# Shaping a nanobody against the helices of protein hir1

A tryptophan, the only one in the sequence, stands out in the helical site on our target, protein hir1 from Mirini. Beyond it lies a stretch of leucine, isoleucine and valine, bordered by lysines and arginines. Every structure and binding outcome here comes from prediction, and nothing has been measured.

Target sequence: MKALTVLLCLAGAVATVNTSSLSSVMASPTESEDPELTEQWSQHKDAIMLRLEENDADLKRQYQEQLEKVKSSSGIEKESAQKKADALKLEIQKSELVISRLKNV

Starting nanobody: QVQLVESGGGMVQPGGSLRLSCAASGFTFSDYDMSWVRRAPGKGPEWVSYIFSEEDFTLYADSVKGRFTISRDNAKNTLYLQMNSLKPEDTALYYCARYKLTEPGGFYWGQGTQVTVSS

That tryptophan is target W41, and the binder's CDR3 loop gathers Y99, P104 and F107 around it. The binder's CDR2 reaches across target L52, S95, L97, V98 and R101, while framework residue W47 lies against target H44, I48 and R51. Each variant is made from the best design so far and compared with it.

## 1. F57N and P104Y

With F57N in CDR2 and P104Y in CDR3, the nanobody is predicted to bind far worse. Originally F57 rests against target L52 and S95, and P104 against target W41. The variant cannot be placed reliably, so its contacts are unknown. Losing either a nonpolar ring or proline's backbone restraint could be responsible.

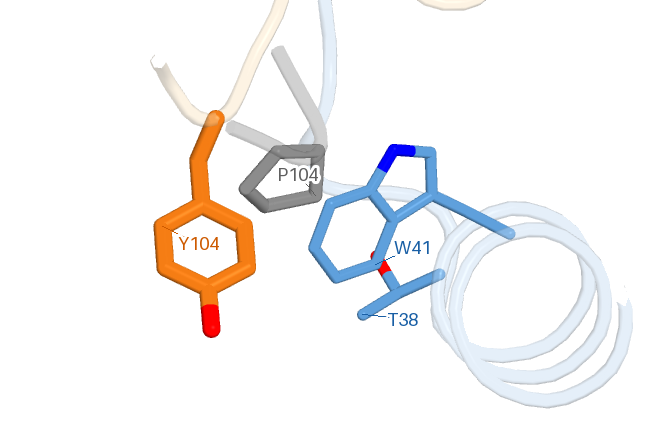
P104Y overlaid on the earlier pose near target T38 and W41, with the old side chain gray, the new one orange and target residues blue. These views use one predicted model apiece and draw its polar contacts as dashes; only those that persist from model to model count as bonds in the text.

## 2. F57R and P104I

Pairing F57R with P104I is strongly disfavored by the calculation. Again no dependable pose emerges. Arginine would bring charge toward target L52, and isoleucine would stay nonpolar beside target W41 without proline's ring, but we cannot separate their effects.

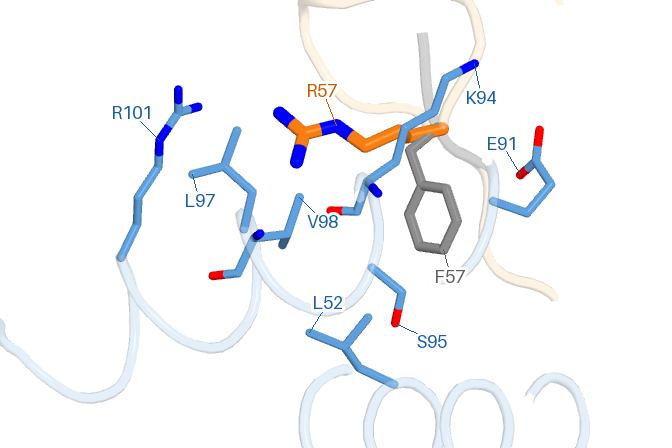
F57R overlaid on the earlier pose, with target L52, S95 and V98 among the residues drawn.

## 3. G106A

The CDR3 mutation G106A is predicted to bind better and is carried forward. Glycine only grazes target S32, and alanine holds no consistent contact, so the gain has no direct explanation. The methyl group may restrict the loop's conformations. The pose shifts, and binder E55 now forms a salt bridge with target R101.

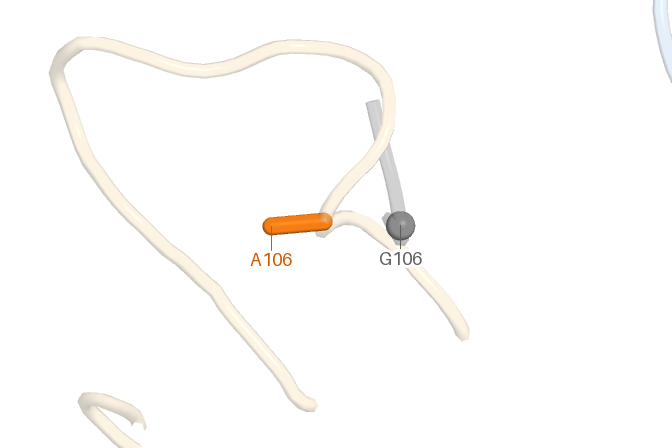
G106A, with no target residue near enough to draw.

## 4. Y50F

Making Y50F in CDR2 gives what is expected to be a weaker binder. Either ring touches target I48, but the pose moves and binder Y99 loses its hydrogen bonds to the backbone of target W41 and K45. Target R101 also trades binder E55 for D33 as a salt-bridge partner. The hydroxyl may help seat the binder indirectly.

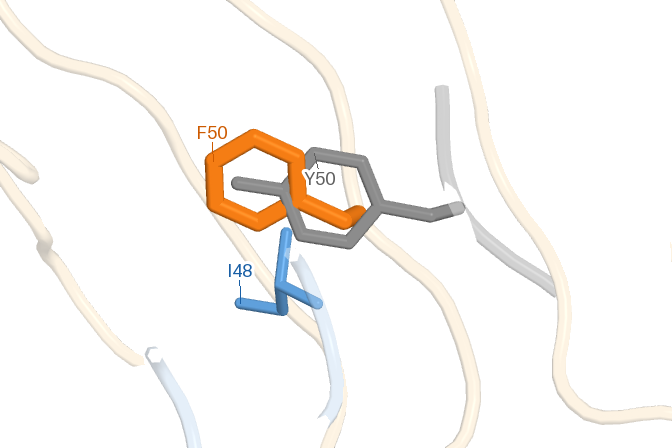
Y50F beside target I48.

## 5. E55G and F57R

The CDR2 pair E55G and F57R is predicted to bind far more weakly. It removes a glutamate that meets target L97, V98 and R101, along with the ring against target L52 and S95. Stripping both plausibly undermines this side of the interface, though the new pose is too uncertain to inspect.

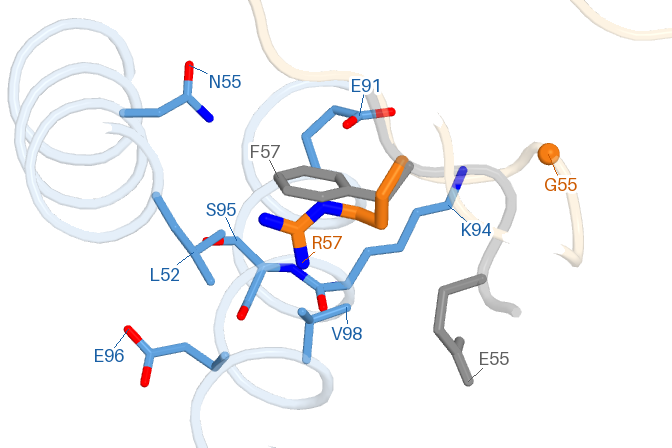
F57R and E55G overlaid on the earlier pose, near target L52, K94, S95 and V98.

## 6. Y50R

The calculation disfavors Y50R. Where tyrosine sits against target I48, arginine merely brushes I48 and W41. As the pose shifts, binder D33 again replaces E55 at target R101, and binder Y99 loses its bond to the backbone of target W41. Both mutations at position 50 suggest that tyrosine's ring and hydroxyl together support the pose.

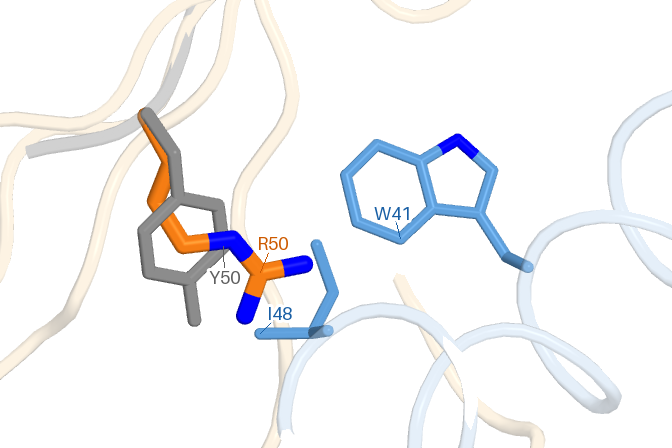
Y50R near target W41 and I48, with the old binder laid onto the new pose.

## 7. K100W and P104W

Introducing K100W and P104W into CDR3 yields a variant predicted to bind much worse. Beforehand, the K100 backbone hydrogen-bonds to target W41 and P104 leans against the same residue. No trustworthy pose remains afterward; two bulky indoles may crowd or reshape the loop.

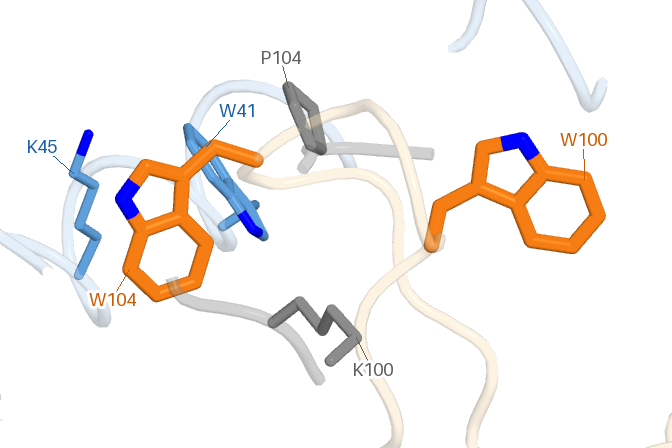
P104W and K100W overlaid on the earlier pose, beside target W41 and K45.

## 8. Y99E and F107M

The variant carrying Y99E and F107M in CDR3 is expected to be a far weaker binder. Y99 contacts target W41 and H44 and bonds to the helix backbone, while F107 covers target L37 and W41. Exchanging both rings for a carboxylate and a flexible chain may dismantle that enclosure, but the model offers no reliable placement to check.

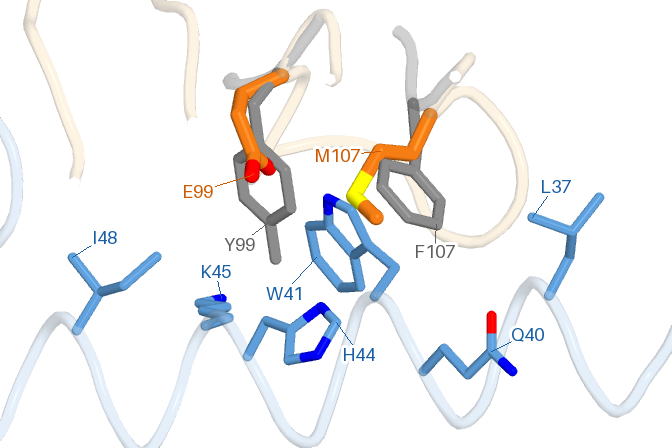
F107M and Y99E overlaid on the earlier pose, among target L37, W41, H44 and K45.

## 9. E55I and Y99M

Together, E55I and Y99M are favored by the calculation, and they join G106A in the best design so far. In CDR2, I55 gives up the salt bridge to target R101 and lies against K94, L97, V98 and R101. Lysine and arginine have long aliphatic stems, so even this charged patch can suit isoleucine.

In CDR3, M99 drops tyrosine's hydrogen bonds but extends its packing from target W41 and H44 to K45 and I48. In the shifted pose, binder L59 gains target I48 and binder F107 gains target Q40 and H44, while binder L101 loses its backbone bond to target K45. Better nonpolar fit is a reasonable inference, although neither mutation can take the credit alone.

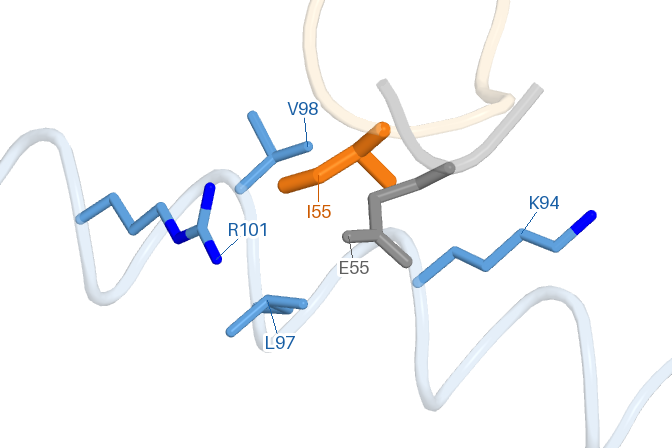
E55I among target K94, L97, V98 and R101.

## 10. M99Y and A106G

Reverting two positions with M99Y and A106G is predicted to weaken binding. Tyrosine recovers its hydrogen bonds to the backbone of target W41 and K45 but lacks methionine's contact with target I48. Position 106 has no lasting target contact either way. The restored bonds evidently do not compensate, though the cost could lie with either reversion.

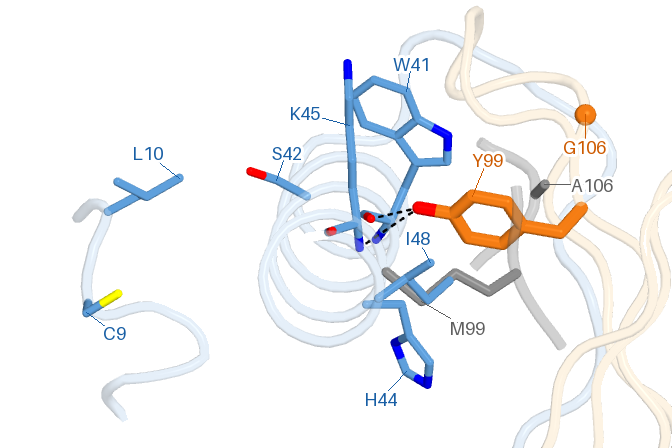
M99Y and A106G, with target W41, H44, K45 and I48 among the residues drawn.

## 11. P104K

With P104K alone, predicted binding is essentially unchanged, and the mutation is not kept. The pose shifts, but lysine lies against target W41 as proline does, presumably through its methylene groups. Proline therefore seems dispensable, at least in this background.

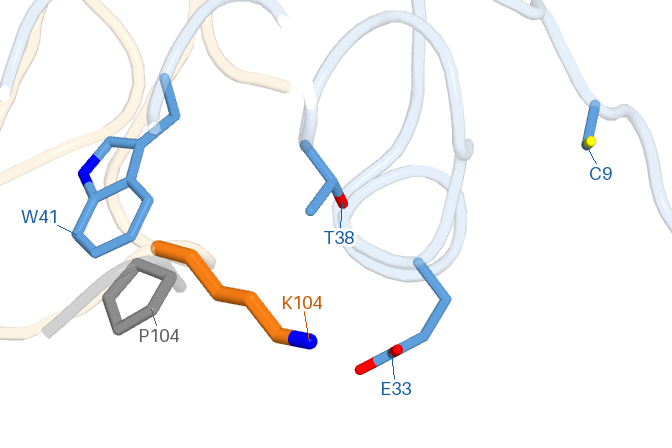
P104K with target C9, E33, T38 and W41.

## 12. R98S

R98S, at the base of CDR3, is predicted to bind worse. Neither side chain engages the target steadily, so the effect looks indirect. The shifted binder gains salt bridges from framework R39 to target D34 and E36, but its I55, F57 and L59 lose contact with target R101, E91 and I48, respectively.

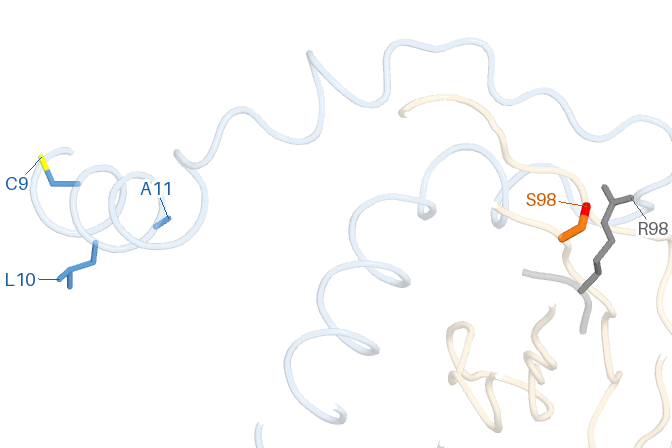
R98S with target C9, L10 and A11.

## 13. R98S and F107L

Combining R98S with F107L is disfavored by the calculation. Leucine keeps target Q40 and W41 but misses L37 and H44, which phenylalanine reaches. Position 98 still has no stable target partner, and binder F57 and L59 shed contacts. Since R98S is unfavorable alone, we cannot assign a separate cost to F107L.

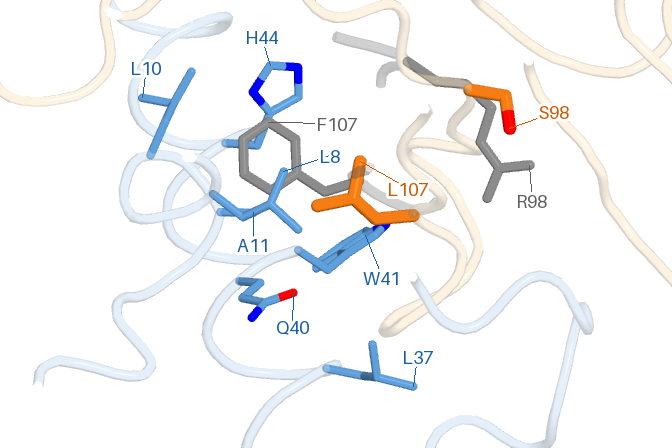
F107L and R98S, with target L37, Q40, W41 and H44 among the residues drawn.

## 14. F57V and L59T

A much weaker binder is expected from F57V and L59T. F57 spans target E91, K94, S95 and V98, whereas valine meets L52 and N55 instead. Threonine retains target I48 and R51 but gives up L52 and N55. The pose slides, and binder I55 loses target L97. The shorter side chains seem unable to span both helical segments.

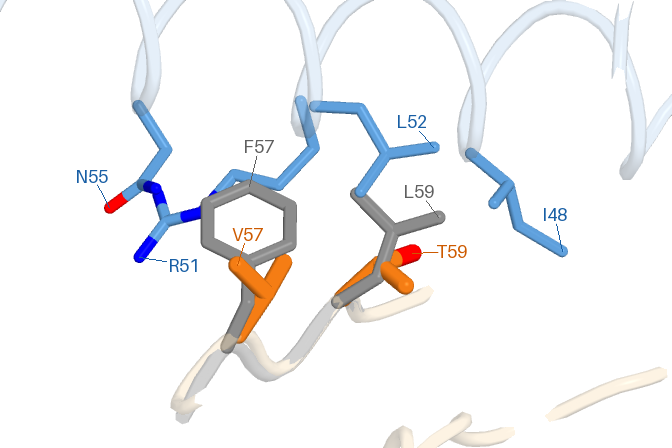
F57V and L59T near target I48, R51, L52 and N55, with the old binder laid onto the new pose.

## 15. E54D and M99K

The calculation strongly disfavors E54D with M99K. Binder D54 keeps the salt bridge to target R101, but the pose is different, with K99 against target V105 and away from methionine's W41, H44, K45 and I48. A positive charge may be unwelcome in that patch, although the shorter acid could also contribute.

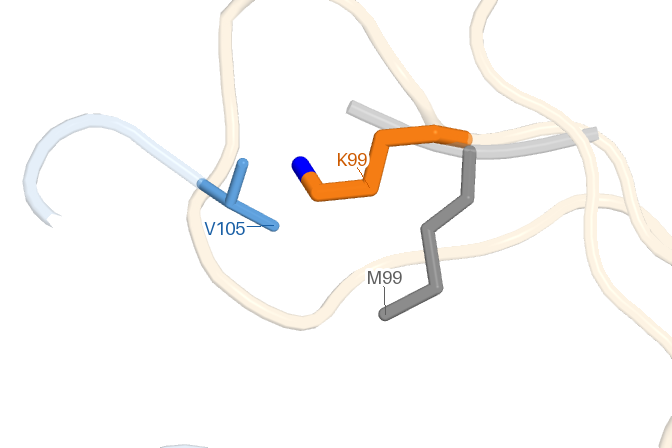
M99K beside target V105, with the old binder laid onto the new pose.

## 16. I55G and P104K

With I55G and P104K, the nanobody is predicted to bind far more weakly. Glycine loses isoleucine's hold on target K94, L97, V98 and R101, and in a different pose K104 leaves target W41 for a salt bridge with E33. Because P104K alone is about neutral, removing the isoleucine is the likelier cause.

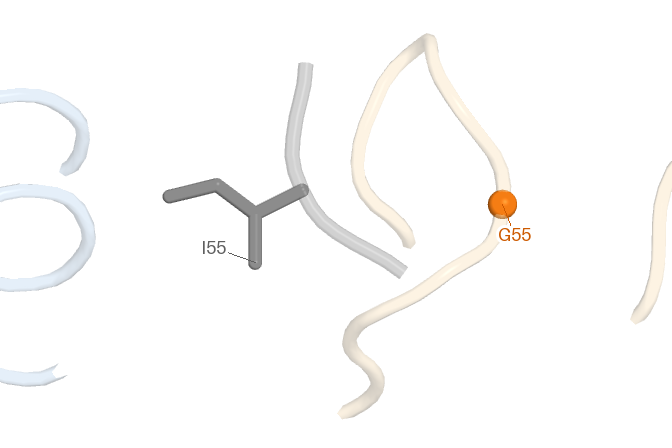
I55G, with the old binder laid onto the new pose and no target residue near enough to draw.

## 17. R98L

The R98L variant is expected to be a weaker binder. Leucine, like arginine, has no persistent target contact, yet binder L59, F107 and W109 lose target I48, L37 and Q40, respectively. With serine and leucine both disfavored, arginine may be supporting CDR3 from within the nanobody.

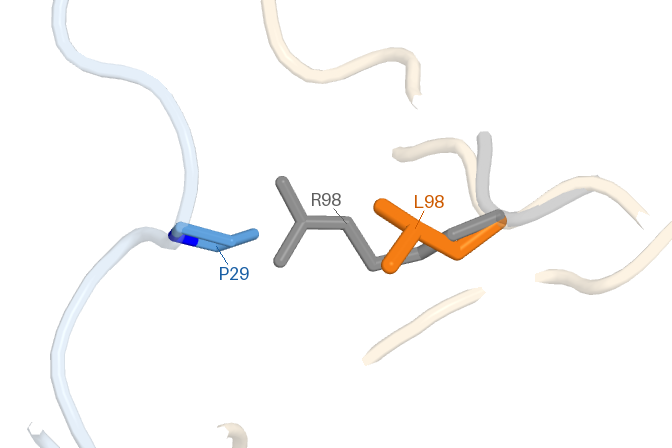
R98L with target P29, the old binder laid onto the new pose.

## What this target wants from a binder

The best design overall is variant 9, carrying E55I, Y99M and G106A. It is predicted to bind far more tightly than the starting nanobody, with moderate confidence in the modelled interface.

Final sequence: QVQLVESGGGMVQPGGSLRLSCAASGFTFSDYDMSWVRRAPGKGPEWVSYIFSEIDFTLYADSVKGRFTISRDNAKNTLYLQMNSLKPEDTALYYCARMKLTEPGAFYWGQGTQVTVSS

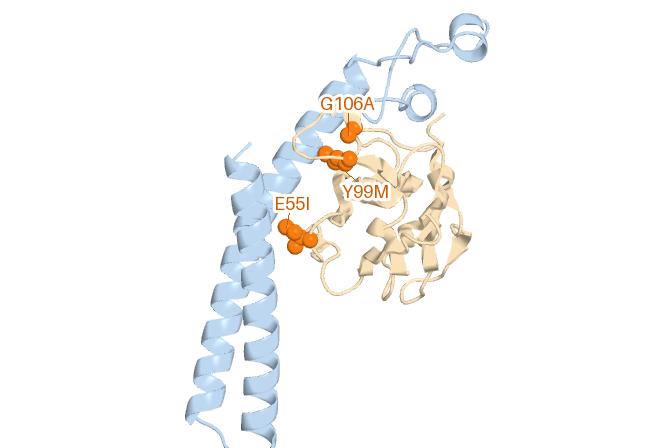
The whole final complex, with the target pale blue, the binder pale orange and the side chains of E55I, Y99M and G106A as orange spheres.

Around target W41, H44 and I48, the predictions favor nonpolar cover, supplied by binder M99 and F107, with W47, Y50 and L101 also meeting I48. Position 50 prefers tyrosine to phenylalanine or arginine, while position 104 accepts proline or lysine against target W41.

Across target L52 and the stretch from K94 to R101, they favor substantial hydrophobic side chains in CDR2, namely I55, F57 and L59. Acids line the edge, where binder E54, D56 and D62 pair with target R101, K94 and R51. Away from direct contact, the predictions prefer binder A106 and R98, possibly for their influence on loop shape.

They disfavor variants that shrink binder positions 55, 57 and 59, put charge at 57 or 99, or load 100 and 104 with large aromatics, though all of that evidence comes from paired mutations. Overall, the predictions favor preserving nonpolar contact across both helical segments over trading it for extra hydrogen bonds or salt bridges.